Scientist: The target is an antibiotic biosynthesis monooxygenase from the Terrabacteria group, and the binder is a nanobody.

Target sequence: MMVLARIRQGDEEQFEAAYAEVTAKVAGTPGHIRDELLRPTADDDRYILLSEWENTAAFLAWEDAPIHKQTTTPLRPYWAGAVERNIHEVAYSLKEI

Starting nanobody: QVQLVETGGGLVQAGGSLRLSCAASGNIGRTKDTGWYRQAPGKQRELVAAILSSGTITYADSVQGRFTISRDNAKNAVYLQMNSLTPEDTAVYFCNAEIYTARRRYTIMEYWGQGTQVTVSS

Backbone model:
């Protein structure tokens, strides 16, 4: 799962702190692997929220539960405009051991 | 491309009722989730009520039994009936909608209205 969102200018630090609190509550959910927050560069003004899950079904089961809305609501005030959300499959991943 | 506009806010006495409306305009795809949120001064925004794509309806504990969310798909409108209002319900109320795009596999656009003020006097 990938969320692409512009953040209210000046609230970036508060948003990043809120993100950390929210992801701590998602940890341990069946099928959840990890979360990452990517800051925009000068050429793109959107943050990317990456959430990795074992499969699409596990993610959709969590997304469709009322707990998802309750858990993620603290992030919603930070959106500056419309937010895009996409599901992608990992085609390749390289791990260092 | 989608705009959400809230109406129906205002000043009301404690114990009174208000009905909020949210109208969607623009190119409306298939709606996933829709809901109402509120934010009081100095507080975090909170979920008030939502209609999920499954048809499941959820309410915050603080409004259960007093508020009713409904939807009119023909009008692309979502409503919040607020009864038995108290001063603690004073907040800006925001409409939210999630719209599937027709162009791809799972892709959703999330939209928010600008908010409507509800003030409940004692």
């Amino acid at each position: 799962m990938m969320v692409l969102a512009r953040i209210r200018q000046g609230d970036e630090e508060q948003f990043e702190a809120a993100y950390a609190e929210v992801t701590a509550k998602v940890a341990g959910t069946p099928g959840h692997i990890r979360d990452e927050l990517l800051r925009p560069t000068a050429d793109d003004d959107r943050y990317i929220l990456l959430s990795e899950w074992e499969n699409t079904a596990a993610f959709l089961a969590w997304e469709d539960a009322p707990i998802h809305k309750q858990t993620t609501t603290p992030l919603r005030p930070y959106w500056a405009g419309a937010v895009e959300r996409n599901i992608h499959e990992v085609a390749y991943s390289l791990k260092e051991i | 491309q989608v705009q959400l506009v809230e109406t129906g806010g205002g000043l009301v006495q404690a114990g009174g009722s208000l009905r909020l409306s949210c109208a969607a305009s623009g190119n409306i795809g298939r709606t996933k989730d829709t809901g109402w949120y509120r934010q009081a001064p100095g507080k975090q925004r909170e979920l008030v009520a939502a209609i999920l794509s499954s048809g499941t309806i959820t309410y915050a504990d603080s409004v259960q039994g007093r508020f009713t969310i409904s939807r009119d798909n023909a009008k692309n409108a979502v409503y919040l009936q607020m009864n038995s209002l108290t001063p603690e319900d004073t907040a800006v109320y925001f409409c939210n909608a999630e719209i599937y795009t027709a162009r791809r596999r799972y892709t959703i656009m999330e939209y928010w209205g600008q908010g409507t003020q509800v003030t409940v006097s004692s």

Where do they meet?

Colleague: The site combines target helices, bearing Glu63, Asp64, Lys69 and Arg76, with a strand from Val83 to Asn86. The nanobody's CDR3 loop pairs with that strand backbone to backbone, while CDR1, CDR2 and framework residues meet the helices. Numbering is sequential along each chain, without an antibody scheme. All structures and binding changes here are computed, not measured in a laboratory.

Scientist: What do Thr56→Ile and Glu98→Lys do to the nanobody? Its Thr56, in CDR2, has no steady contact, while Glu98, in CDR3, forms salt bridges with target Lys69, Arg76 and Arg85.

Colleague: The variant scores far below the starting design, which remains the running best. No reliable pose emerges. Lysine is probably repelled by those positive residues, though the substitutions aren't separated.

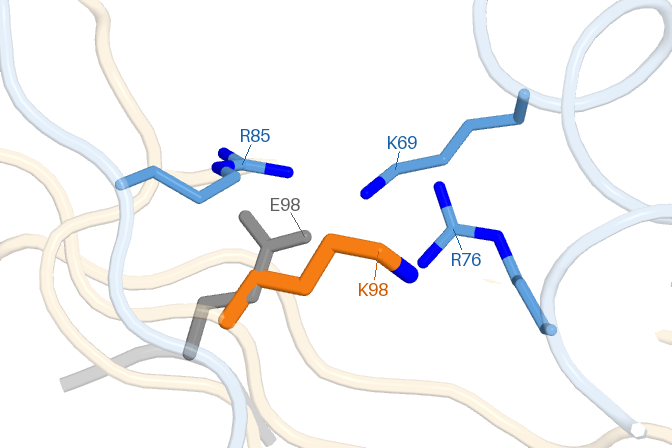
Glu98→Lys is overlaid on the earlier pose, with the old side chain gray, the new one orange, and target Lys69, Arg76 and Arg85 blue. Each close-up shows one of several predicted models, with close polar atoms joined by dashes; some don't hold up in repeat predictions, and the text doesn't count them.

Scientist: How about Leu52→Trp with Ile108→Tyr? Leu52, in CDR2, rests against target Lys69, and Ile108, in CDR3, shares a backbone hydrogen bond with target Arg85.

Colleague: Computed binding is about unchanged, so neither is kept. Trp52 spreads over target Asp64, Ala65, Pro66 and Lys69. Tyr108 adds packing with target Met1 and Arg85 and hydrogen-bonds to Glu63. Losses elsewhere, including Glu98's bridge to target Arg76, may offset these gains.

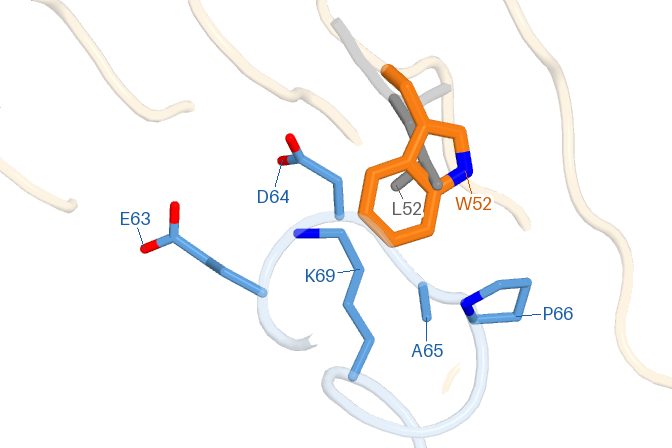
Leu52→Trp is shown with target Asp64, Ala65, Pro66 and Lys69.

Scientist: And Leu52→Gln, at that same Lys69 contact, with Thr107→Ser? In CDR3, Thr107 touches target Glu84 and Asn86, hydrogen-bonding to the latter.

Colleague: This scores about level with the start, which stays. Gln52 hydrogen-bonds to target Asp64's backbone, while Ser107 keeps the Asn86 bond but loses threonine's packing. The changes may roughly cancel.

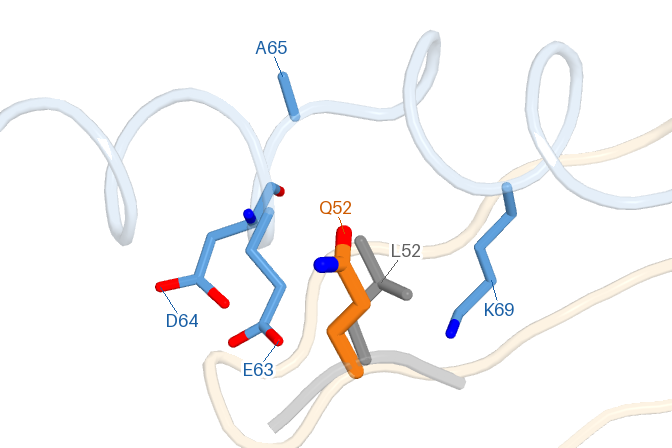
Leu52→Gln is shown with target Asp64 and Lys69.

Scientist: What if both those residues along the target strand change, with Thr107→Asp and Ile108→Phe?

Colleague: The pair is predicted to strengthen binding and becomes the running best. Asp107 touches target Asn86 and hydrogen-bonds to Ile87's backbone. Phe108 retains the backbone pairing and lies against target Glu63 and Arg85. A flat ring plausibly suits those long side chains, but either substitution could supply the gain.

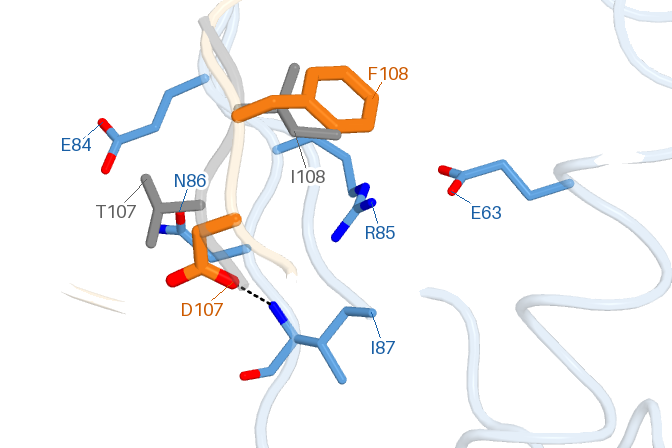
Ile108→Phe and Thr107→Asp are shown with target Glu63, Arg85, Asn86 and Ile87.

Scientist: From there, what about Phe108→Met and Glu110→Tyr? Glu110, in CDR3, forms a salt bridge with target Arg76, hydrogen-bonds to Trp79, and meets Val83 through packing and backbone pairing.

Colleague: Computed binding goes down sharply, with no dependable placement of the nanobody. Losing the ring, the acid or both could be responsible.

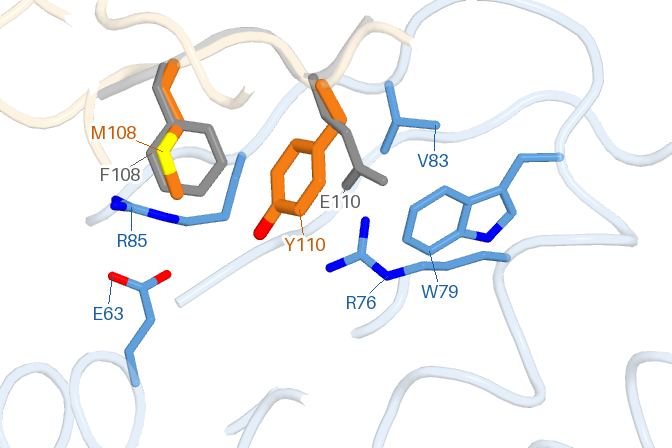
Glu110→Tyr and Phe108→Met are shown with target Glu63, Arg76, Trp79, Val83 and Arg85.

Scientist: Take Thr56→Arg alone, at the nanobody position without a steady contact.

Colleague: It is expected to hurt. Arg56 gains a salt bridge, packing and a backbone-directed hydrogen bond with target Asp64, but binder Lys32 loses its own bridge there. The positive side chains may compete for the same acid.

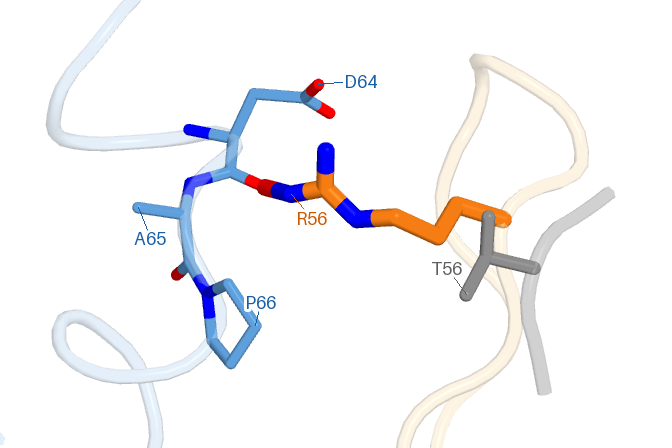
Thr56→Arg is shown with target Asp64, Ala65 and Pro66.

Scientist: What of Glu98→Arg with Phe108→Tyr? In the running best, Glu98 bridges to target Lys69, and Phe108 covers target Glu63 and Arg85.

Colleague: The calculation strongly disfavors them and settles on no trustworthy pose. Tyrosine at 108 appears tolerated in an earlier variant, so suspicion falls again on a positive charge at 98.

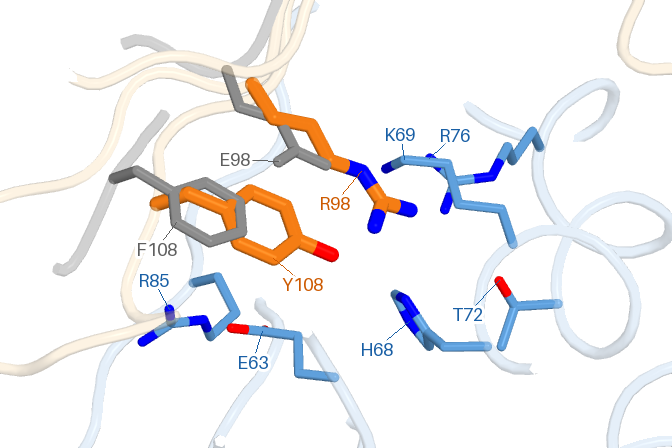
Phe108→Tyr and Glu98→Arg are overlaid on the earlier pose near target Glu63, Lys69, Arg76 and Arg85.

Scientist: And Leu52→Tyr with Tyr106→Asn? Leu52 touches target Lys69. Tyr106, in CDR3, lies against the target's Thr56, Leu60 and Ile87, and its backbone hydrogen-bonds to Arg85.

Colleague: This scores above the running best and replaces it. Tyr52 still touches Lys69, while Asn106 keeps only the backbone bond. The contacts don't explain the gain, and neither substitution can be credited alone.

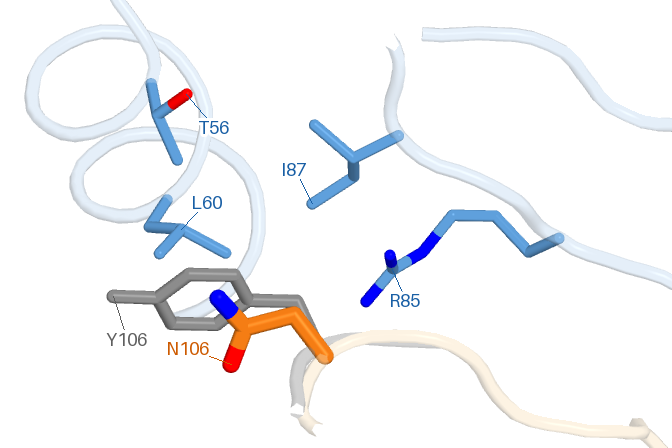
Tyr106→Asn is shown with target Thr56, Leu60, Arg85 and Ile87.

Scientist: How do Asp107→Gln and Glu110→Tyr fare? Asp107 meets target Asn86 and Ile87, and Glu110 holds target Arg76, Trp79 and Val83.

Colleague: They are predicted to weaken binding greatly. Gln107 moves to target Ala82 and Glu84, and Tyr110 keeps its neighbors but only hydrogen-bonds and packs where there was a salt bridge. The pose shifts, and binder Lys32 loses its bridges to target Glu63 and Asp64. The acids may help hold the nanobody in position.

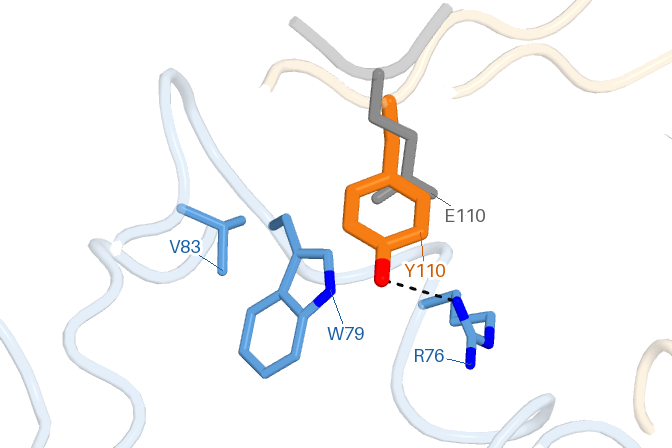
Glu110→Tyr is shown with target Arg76, Trp79 and Val83, with the old binder overlaid on the new pose.

Scientist: Suppose Phe108→Ile and Glu110→Ser replace the ring on target Arg85 and the acid on target Arg76.

Colleague: That variant scores far below the running best and has no convincing pose. The smaller side chains probably cannot reproduce those contacts, though their effects are entangled.

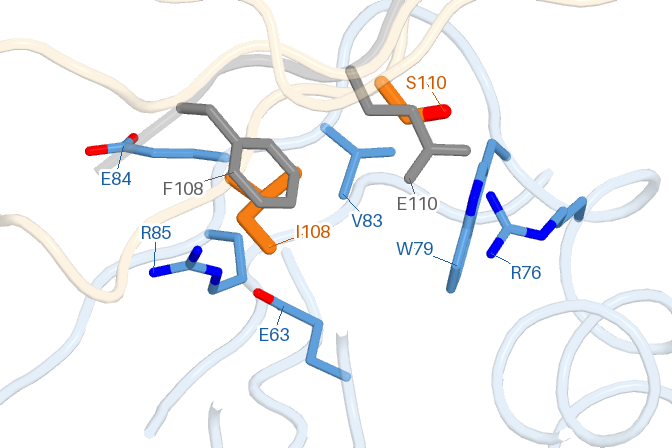
Phe108→Ile and Glu110→Ser are overlaid on the earlier pose near target Glu63, Arg76, Trp79 and Arg85.

Scientist: What about Tyr52→His and Phe108→Leu, where tyrosine meets target Lys69 and phenylalanine meets target Glu63 and Arg85?

Colleague: Computed binding falls steeply. His52 only grazes Lys69, and Leu108 holds Arg85 but misses Glu63. Leucine may cover too little surface, although His52 could contribute too.

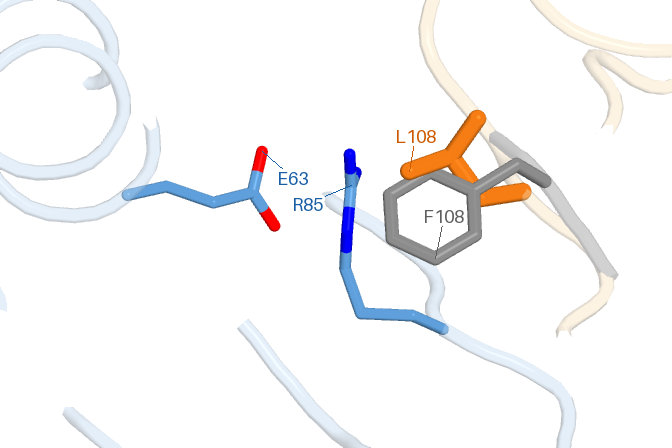
Phe108→Leu is shown with target Glu63 and Arg85.

Scientist: And Asp33→Phe, in CDR1? Asp33 sits against target Lys69 and forms a salt bridge with it, close to the target's negative Asp64.

Colleague: The calculation favors it, making it the running best. Phe33 packs against Lys69, which Tyr52 no longer touches, and Glu98 regains its bridge to target Arg76. Covering lysine's hydrocarbon stem and removing repulsion from Asp64 probably outweigh the lost charge pair.

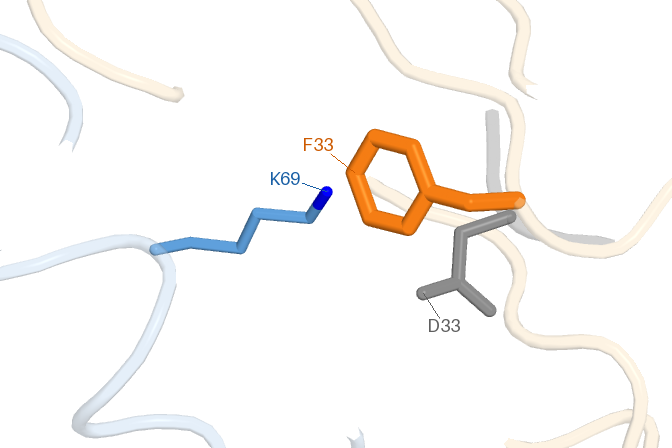
Asp33→Phe is shown with target Lys69.

Scientist: What follows from Phe33→Ser with Glu110→Ser, changing the ring on target Lys69 and the acid on target Arg76?

Colleague: Predicted binding weakens greatly, and the nanobody adopts a different pose. Ser33 has no lasting contact, while Ser110 touches target Trp79 and pairs with Gly81's backbone. Either loss could loosen the original arrangement.

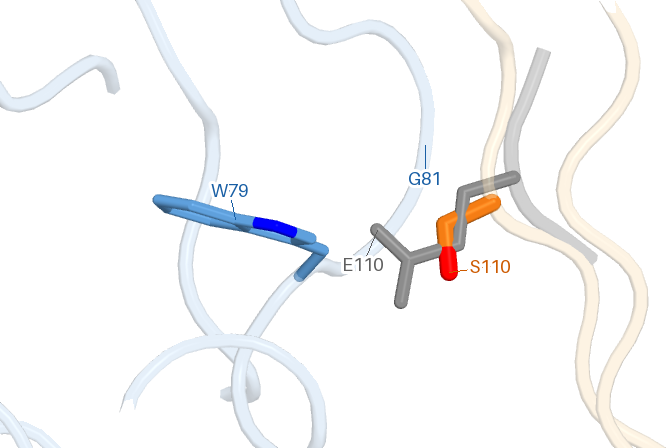
Glu110→Ser is shown with target Trp79 and Gly81, with the old binder overlaid on the new pose.

Scientist: What does Phe108→Asp do alone, where the ring spans target Glu63 and Arg85?

Colleague: It scores far below the running best. Asp108 keeps the backbone bond and gains a salt bridge with Arg85, but sits near negative Glu63, and binder Lys32 loses its bridge to target Asp64. Repulsion and reduced packing likely cost more than the new bridge provides.

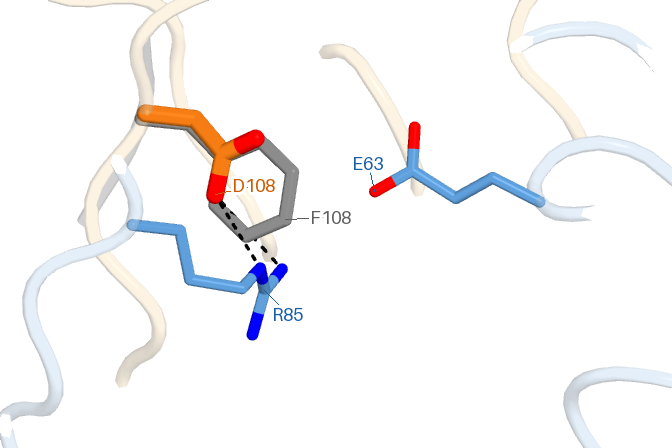
Phe108→Asp is shown with target Glu63 and Arg85.

Scientist: Consider Phe33→Asp with Asn106→Asp. Phe33 rests on target Lys69, and Asn106's backbone bonds to target Arg85.

Colleague: Computed binding goes down. Asp106 keeps that bond. Asp33 recovers its Lys69 bridge along with its closeness to target Asp64, and Glu98 loses target Arg76. Undoing the earlier gain at 33 could account for this, leaving Asp106's effect uncertain.

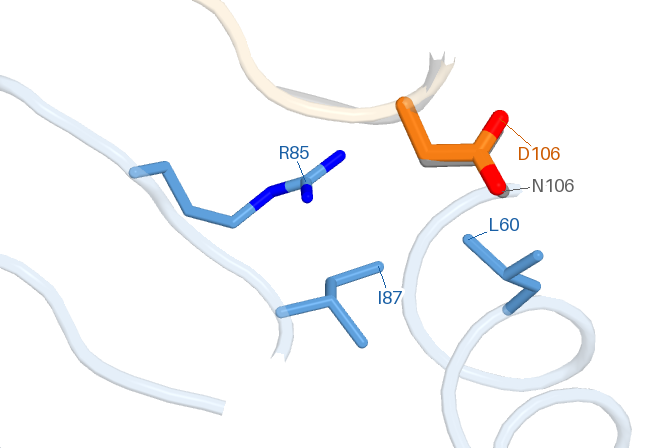
Asn106→Asp is shown with target Leu60, Arg85 and Ile87.

Scientist: And Asn106→Gln with Glu110→Trp, at the backbone contact with target Arg85 and the bridge to target Arg76?

Colleague: They are expected to hurt badly, and the pose is uncertain. Tryptophan's bulk presumably cannot replace the negative charge, though Gln106 may share responsibility.

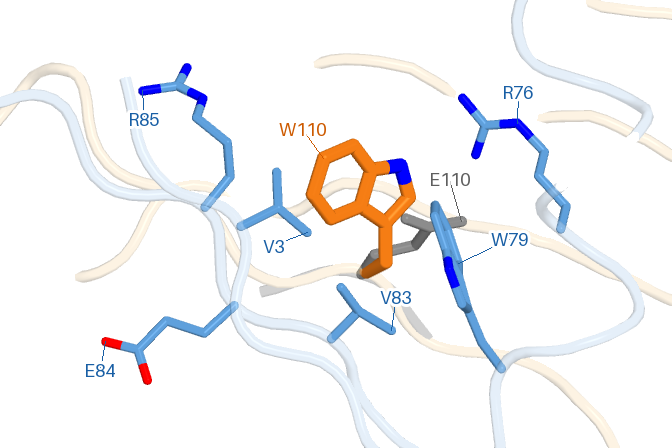
Glu110→Trp is shown with target Arg76, Trp79 and Val83.

Scientist: How does Phe33→Ser fare by itself, replacing the ring on target Lys69?

Colleague: It is strongly disfavored by the calculation. Ser33 hydrogen-bonds to Lys69, and binder Ala50 and Tyr52 touch that lysine too. Apparently this cannot replace the direct packing that phenylalanine offers.

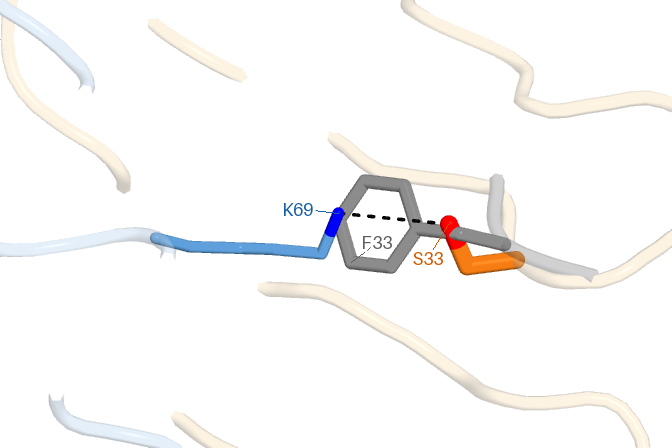
Phe33→Ser is shown with target Lys69.

Scientist: What about Asp107→Glu and Glu110→Arg? Asp107 still meets target Asn86 and Ile87, and Glu110 meets target Arg76, Trp79 and Val83.

Colleague: The variant scores far lower, without a credible pose. Arginine would put positive charge beside Arg76, so repulsion is likely, although the longer acid at 107 may also matter.

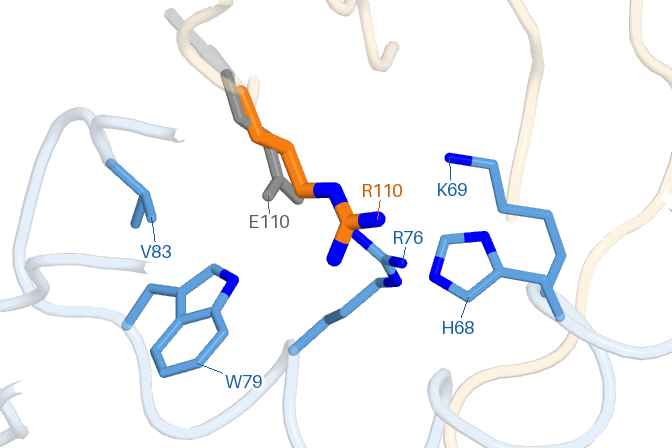
Glu110→Arg is overlaid on the earlier pose near target Arg76, Trp79 and Val83.

Scientist: Which design comes out best overall?

Colleague: The one carrying Asp33→Phe, Leu52→Tyr, Tyr106→Asn, Thr107→Asp and Ile108→Phe. It scores far above the start, and its interface is predicted with confidence.

Final nanobody: QVQLVETGGGLVQAGGSLRLSCAASGNIGRTKFTGWYRQAPGKQRELVAAIYSSGTITYADSVQGRFTISRDNAKNAVYLQMNSLTPEDTAVYFCNAEIYTARRRNDFMEYWGQGTQVTVSS

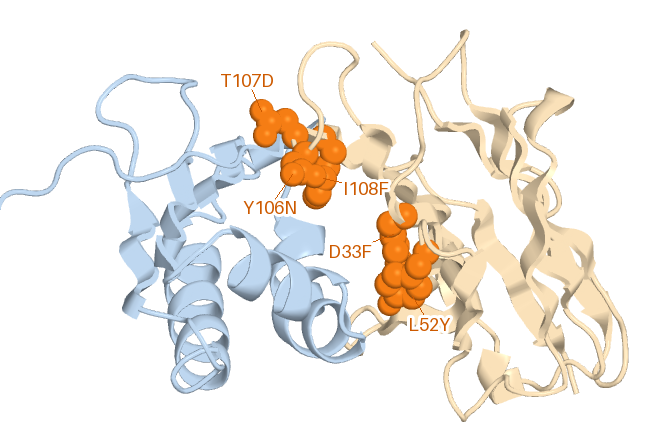
The final complex has the target in pale blue and the binder in pale orange, with side chains that differ from the start as orange spheres.

Scientist: So what does this target want from a binder?

Colleague: The predictions favor a CDR3 that pairs with the target strand, through the backbones of binder Phe108 and Glu110, supported by Asn106, Asp107, Met109 and Tyr111. They favor acids at 98 and 110 facing target Lys69 and Arg76. Every variant replacing either scores far lower, although each also carries another substitution. Phenylalanine is favored at 33, against target Lys69, and at 108, across target Glu63 and Arg85. Around these, binder Lys32 pairs with target Glu63 and Asp64, while framework Tyr37, Arg45, Leu47 and Trp112 pack against the helical surface.

The predictions argue against positive charge at 98 or 110, serine at 33, aspartate at 108, and arginine at 56, while position 52 shows no clear preference. Where the target's positive and negative residues lie side by side, as they do opposite binder positions 33 and 108, the predictions favor an aromatic ring over an acid that gains a salt bridge but also meets a like charge.